Student: The target is the Tol-pal system-associated acyl-CoA thioesterase from Pseudomonadota.

Target sequence: MKGESIFRVYYEDTDAGGIVYHANYLRFMERGRAEWLRSLGLDQNILKTDYSILFVVVKSEIYYKSPARLDDQIKVFTEVKQLKRASVIFAQRIENSLVELCMANNVVACVDSKSLVPKRIPDQLLGIFTNGD

Starting nanobody: EVQLVESGGGLVQAGGSLGLSCSASGLIFSRYSMGWYRQAPGKQREFVARILVHGIPLYADTVKGRFTISRDNAKNTVYLQMNSLKPEDTAVYYCSSKELDGPPYWGQGTLVTVSS

Backbone model:
């Protein structure tokens, strides 16, 4: 159930002061969740075509600890904290080589891919998400 | 050029069994998830089964327990074993291939008719 992804901080990720703009940590975490899903042999297109579902973020609670800087190599850690009937709570954190940069709880809801109304997570996917890695 | 060729369709009595196969060419087969979809007259195409690159099978609820998907990467072939067939299973069955982050490819389909 754990994922680890490595990214480089590029100029486009930083502000004029050379540190990562705070909202971009959420983008790194989204990439981390996407890579976690891929490690299970899935992508969002398979979820859409096979189950008519999407996962959408409905809440993020993020704590910023230390800044990331241009050219930093960062690690995004992704873990399923809780599986619910129609949502997943991810515990995610980001480190560089020295320190923890931020941590978050990200709540994603399972919704119908056309109507965006909440939809139950298929049982086969719950089994895959609990046995991930 | 990617080509998917289904075979094994035909007429079968309710309660019977039928095996479908799909041969793939023009792709690195082991990198693709392989799937089966079906379309009955007047209905939308629907998911039947998929086998992921790691070998994990997924099934639509309507076929779970009756159908088995498998793959043979050495032969570039995916199989769908259909048991306990019902008239509602009558459809054209399409093979599909999907690389992660890539577009799906489709075969031309094979007709399965289940008589009551």
């Amino acid at each position: 159930m754990k994922g680890e992804s490595i990214f480089r901080v590029y100029y486009e990720d930083t502000d004029a002061g050379g540190i990562v703009y705070h909202a971009n940590y959420l983008r790194f975490m989204e990439r981390g969740r996407a890579e976690w899903l891929r490690s299970l042999g899935l992508d969002q297109n398979i979820l859409k075509t096979d189950y008519s579902i999407l996962f959408v973020v409905v809440k993020s609670e993020i704590y910023y600890k230390s800044p990331a800087r241009l050219d930093d190599q960062i690690k995004v850690f992704t873990e399923v904290k809780q599986l619910k009937r129609a949502s997943v709570i991810f515990a995610q954190r980001i480190e560089n080589s020295l320190v923890e940069l931020c941590m978050a709880n990200n709540v994603v809801a399972c919704v119908d891919s056309k109507s965006l109304v909440p939809k139950r997570i298929p049982d086969q996917l719950l089994g895959i998400f609990t046995n991930g890695d | 050029e990617v080509q998917l060729v289904e075979s094994g369709g035909g007429l079968v009595q309710a309660g019977g069994s039928l095996g479908l196969s799909c041969s793939a060419s023009g792709l690195i087969f082991s990198r693709y998830s392989m799937g089966w979809y079906r379309q009955a007259p007047g209905k939308q195409r629907e998911f039947v089964a998929r086998i992921l690159v790691h070998g994990i099978p997924l099934y639509a609820d309507t076929v779970k327990g009756r159908f088995t998907i498998s793959r043979d990467n050495a032969k570039n072939t995916v199989y769908l074993q259909m048991n306990s067939l019902k008239p509602e299973d009558t459809a054209v069955y399409y093979c599909s291939s999907k690389e992660l982050d890539g577009p799906p490819y489709w075969g031309q389909g094979t007709l399965v008719t289940v008589s009551s």

Tutor: Every structure and binding outcome here is a prediction, with no measured affinity behind it.

Student: Numbering sequentially along each chain, what does K98Y in the nanobody's CDR3 do?

Tutor: Predicted binding is much weaker. K98 forms a salt bridge with target D43 and rests against target N45 and I46, whereas the tyrosine candidate has no reliable pose. Losing the positive charge may be costly here because the binder's own acidic D101 also lies near D43.

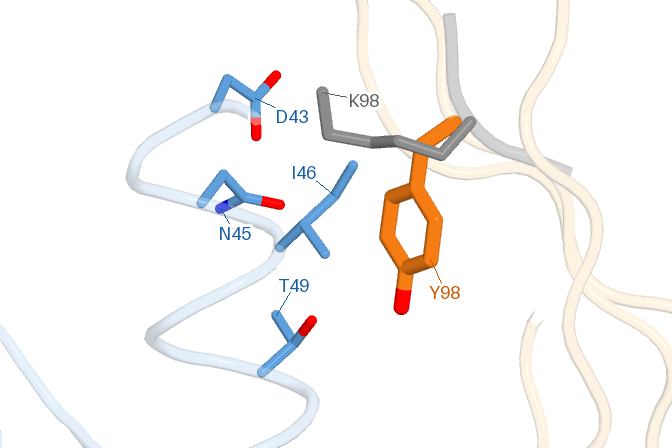
K98Y overlaid on the parent's pose near target D43, N45, I46 and T49, with the old side chain gray, the new one orange and target residues blue. Only one of the repeated predictions is pictured each time, with dashes for its possible hydrogen bonds; the discussion ignores those that don't recur across predictions.

Student: What about Y59F in CDR2?

Tutor: The modelled interaction is essentially unchanged. Both residues hydrogen-bond to target Q124 through their backbone, which suggests the tyrosine hydroxyl is dispensable.

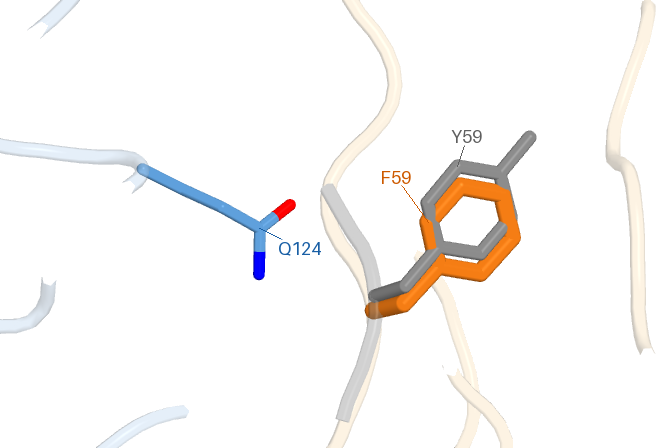
Y59F beside target Q124.

Student: And L100Y together with D101W, both in CDR3?

Tutor: The modelled interaction gets far weaker. In the parent sequence, L100 nestles against target R38, G41, L42 and D43, while D101 makes a salt bridge with R38 and a backbone hydrogen bond to D43. The candidate cannot be placed with confidence. The large rings may crowd this patch, but their effects cannot be separated here.

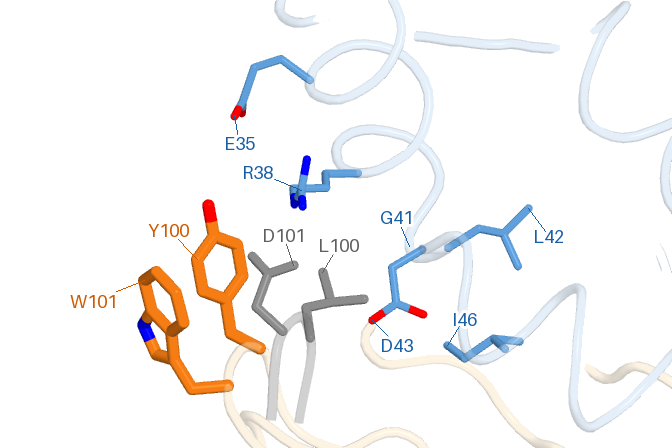
L100Y and D101W overlaid on the parent's pose, with target E35, R38, G41, L42, D43 and I46.

Student: What happens with L100Y alone?

Tutor: Again predicted binding is much weaker, and no dependable pose emerges. This replacement is enough to do the damage, though that does not clear D101W. Leucine's compact, branched side chain probably fits the surface around target G41 and L42 in a way that a long, flat ring cannot.

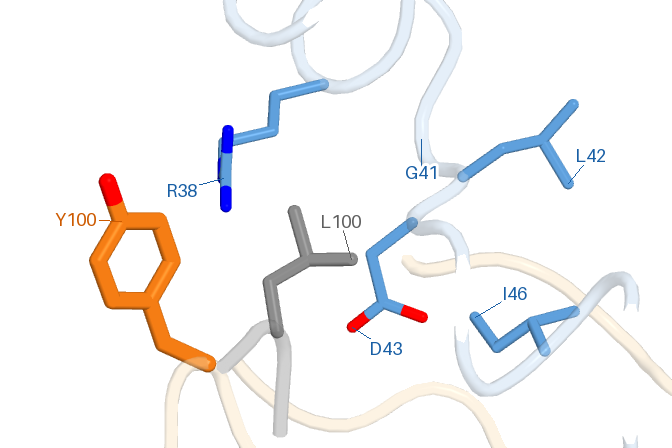
L100Y overlaid on the parent's pose, with target R38, G41, L42, D43 and I46.

Student: How does D101G fare?

Tutor: Predicted binding is stronger, and this candidate becomes the parent sequence. Glycine gives up the salt bridge with target R38 but keeps the backbone hydrogen bond to target D43. It also removes a negative charge from beside the negative D43. Relieving that repulsion plausibly outweighs the lost salt bridge, and glycine's flexibility may help the loop settle.

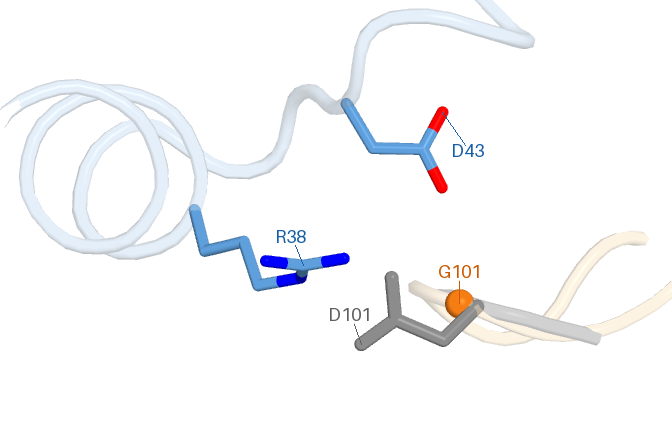
D101G with target R38 and D43.

Student: Suppose we combine H54N in CDR2 with L100Q.

Tutor: That makes the modelled interaction far weaker, with no trustworthy pose. Binder H54 only grazes target S39, L40 and G41, while L100 sits closely against the stretch from R38 to D43. Putting a polar amide in leucine's place is the likelier culprit, but neither replacement is isolated.

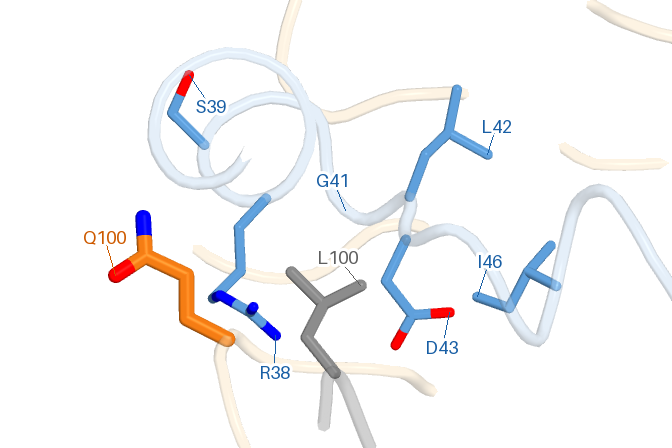
L100Q with target R38, S39, G41, L42, D43 and I46.

Student: What does K98Y do now that the parent sequence carries G101?

Tutor: This time predicted binding is stronger, and the replacement is carried forward. In place of lysine's salt bridge, Y98 hydrogen-bonds to target D43 and N45 and lies against D43 and I46. The only difference from the earlier K98Y candidate is position 101. Perhaps lysine is needed to offset the repulsion between binder D101 and target D43, and once that aspartate is gone, a ring with a polar tip serves better.

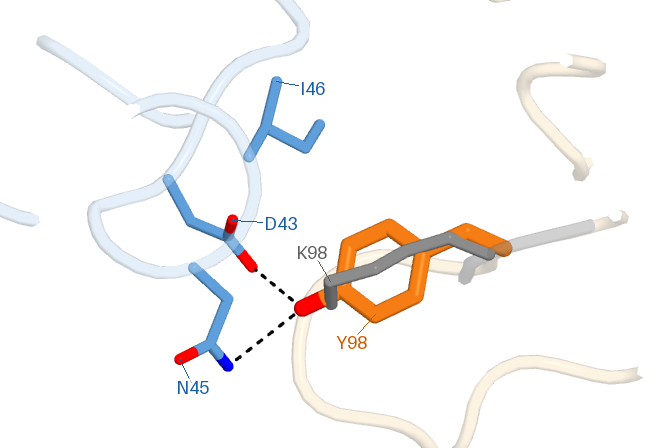
K98Y with target D43, N45 and I46.

Student: How about Y98F with L100I?

Tutor: Predicted binding is much weaker, and the candidate's placement is uncertain. Phenylalanine lacks the hydroxyl that lets Y98 hydrogen-bond through its side chain near target D43 and N45. Isoleucine branches closer to the backbone than leucine, which may spoil the fit against target G41 and L42. Either or both could be responsible.

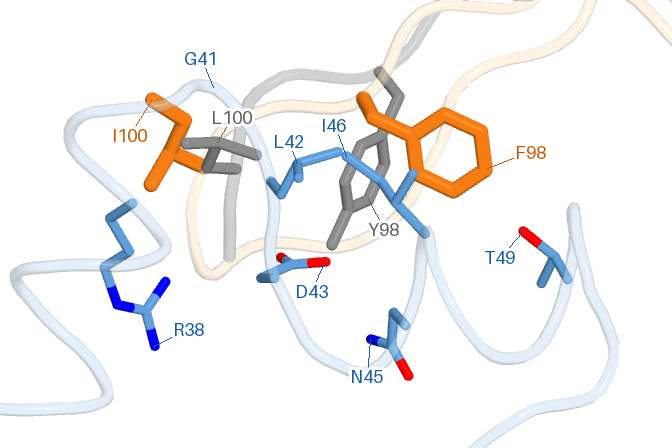
L100I and Y98F with target R38, G41, L42, D43, N45, I46 and T49.

Student: And Y98H by itself?

Tutor: The modelled interaction gets weaker. Histidine still hydrogen-bonds to target D43 and touches D43 and I46, but the bond to N45 disappears, possibly because the shorter side chain cannot reach it. A new hydrogen bond from binder framework residue Y37 to target T49 apparently does not compensate, so Y98 stays.

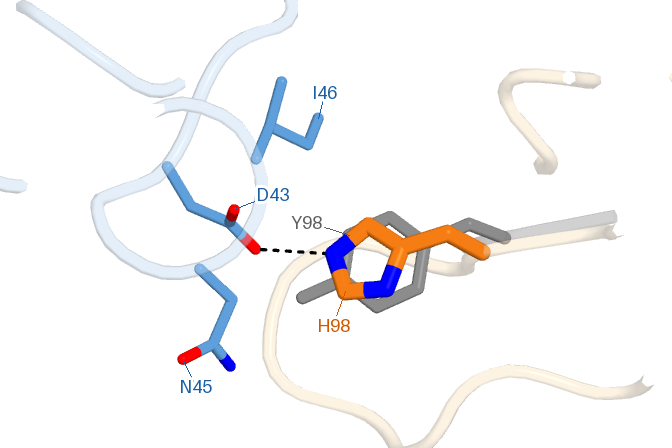
Y98H with target D43, N45 and I46.

Student: What comes of P57A in CDR2?

Tutor: Predicted binding stays about level. Proline and alanine both merely brush target Q124, so the position seems to contribute little directly. The parent sequence keeps its proline.

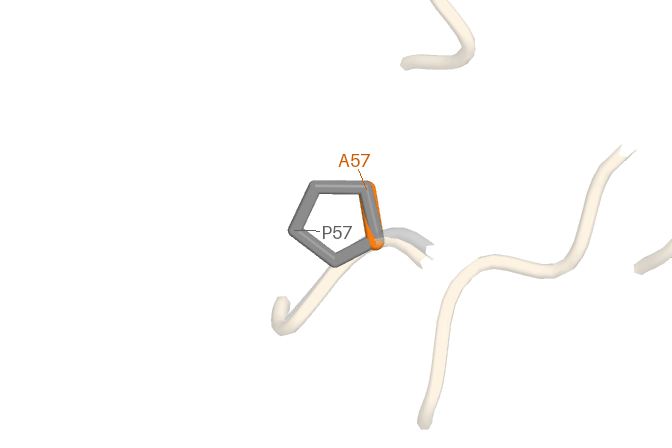
P57A, with no target residue near enough to be drawn.

Student: What is the result of L100R?

Tutor: A far weaker modelled interaction, with no convincing pose to replace leucine's contacts. Although target D43 might attract an arginine, target R38 would repel it, and a long, charged side chain seems a poor substitute for snug nonpolar packing.

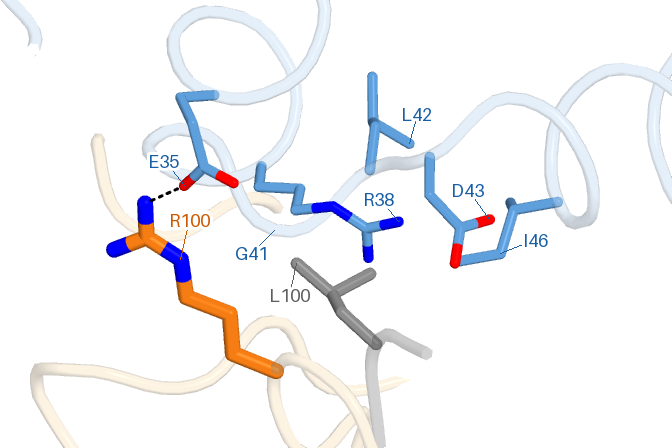
L100R with target E35, R38, G41, L42, D43 and I46.

Student: And Y59K paired with L100Y?

Tutor: Predicted binding is much weaker. K59 preserves the backbone hydrogen bond to target Q124. Y100 touches and hydrogen-bonds to target R38, but loses leucine's contacts with G41, L42 and D43, and binder G101 loses its backbone bond to D43. This suggests that the ring displaces the loop, consistent with the earlier L100Y result, although a cost from K59 cannot be excluded.

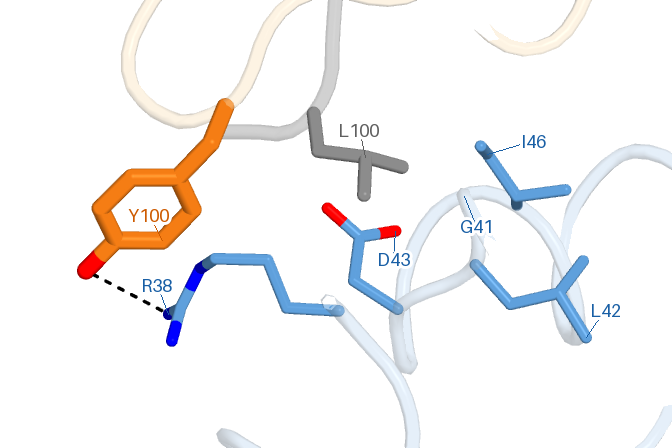
L100Y with target R38, G41, L42, D43 and I46.

Student: How does G101R turn out?

Tutor: The modelled interaction gets much weaker. G101 hydrogen-bonds to target D43 through its backbone, while the arginine candidate finds no reliable pose. Removing a negative charge here evidently does not mean a positive one is welcome: arginine may be too bulky, or be repelled by target R38.

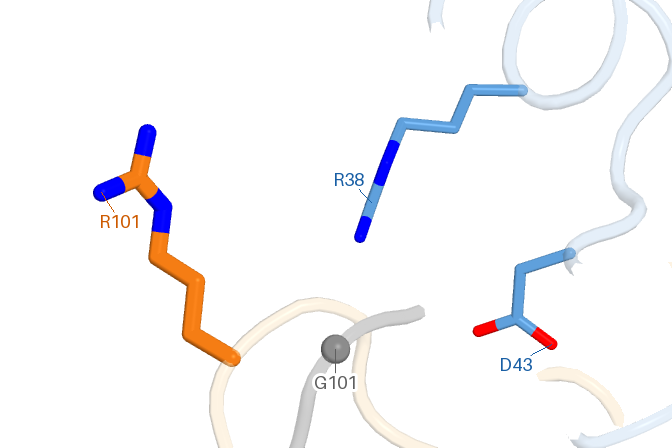
G101R overlaid on the parent's pose, with target R38 and D43.

Student: What about L58Y in CDR2?

Tutor: Predicted binding is far weaker. L58 lies against target Y51 and Q124, and with tyrosine there the complex cannot be modelled confidently. The space between those helical residues probably suits leucine but not a larger ring with a hydroxyl.

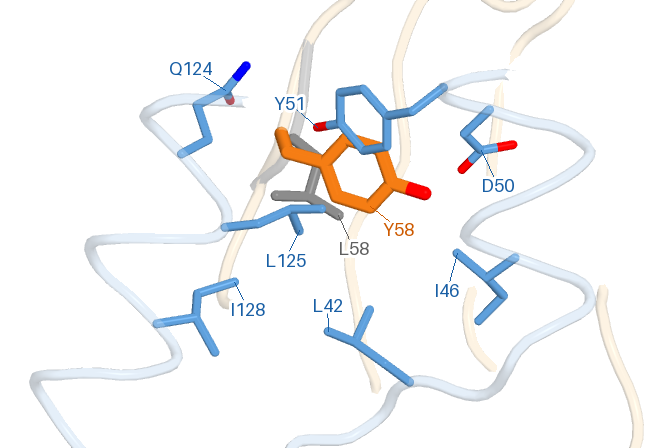
L58Y overlaid on the parent's pose, with target L42, I46, D50, Y51, Q124, L125 and I128.

Student: What if Y32N in CDR1 is combined with Y59F?

Tutor: The modelled interaction gets stronger, and both replacements join the parent sequence. The contacts do not explain why: binder position 32 has no persistent target contact before or after, and F59 keeps the same backbone bond to target Q124. Y59F alone made no clear difference in the starting sequence, which hints at an indirect effect of Y32N, but that replacement is not tested separately.

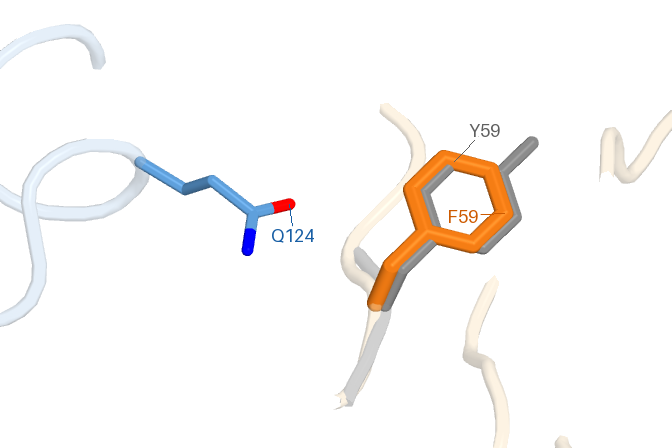
Y59F next to target Q124.

Student: And L52F in CDR2?

Tutor: Predicted binding is much weaker. Binder L52 rests on target L42, and the phenylalanine candidate has no dependable pose. Both side chains are hydrophobic, so size or shape is the likely problem.

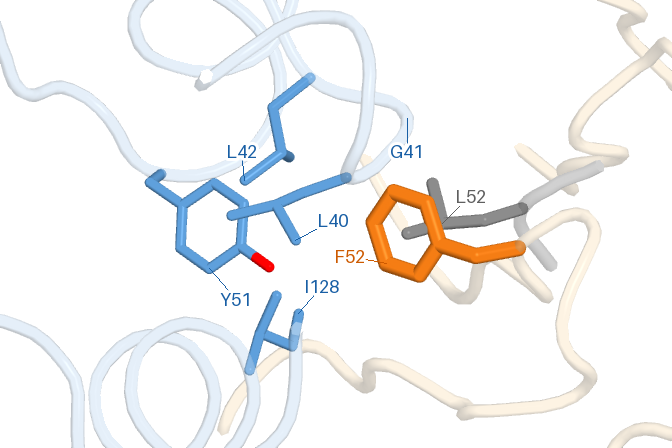
L52F with target L40, G41, L42, Y51 and I128.

Student: Which sequence is best overall?

Tutor: The one carrying Y32N, Y59F, K98Y and D101G. Its predicted binding is far stronger than the starting nanobody's, and its interface is modelled with confidence.

Final nanobody: EVQLVESGGGLVQAGGSLGLSCSASGLIFSRNSMGWYRQAPGKQREFVARILVHGIPLFADTVKGRFTISRDNAKNTVYLQMNSLKPEDTAVYYCSSYELGGPPYWGQGTLVTVSS

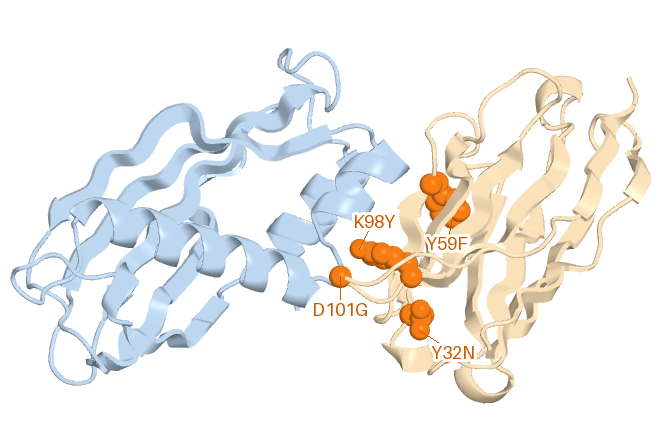
The whole final complex, with the target pale blue, the binder pale orange and the side chains that differ from the start as orange spheres.

Student: So what does this target want from a binder?

Tutor: Around target R38 to I46, the predictions favor a close-fitting CDR3: leucine at binder position 100, glycine at 101 with its backbone bonded to D43, and tyrosine at 98 reaching D43 and N45. That tyrosine is favored with G101, but not with D101.

In CDR2, they favor leucines at 52 and 58, against target L42 and Y51. Position 59 bonds to target Q124 through its backbone and accepts tyrosine or phenylalanine. The final model also has binder Y37, F47 and R50 engaging target D50, and binder I56 against target I128, though no candidate tests those positions.

The predictions argue against aromatic rings in place of the leucines at 52, 58 and 100, arginine at 100 or 101, and a negative charge at 101 beside target D43.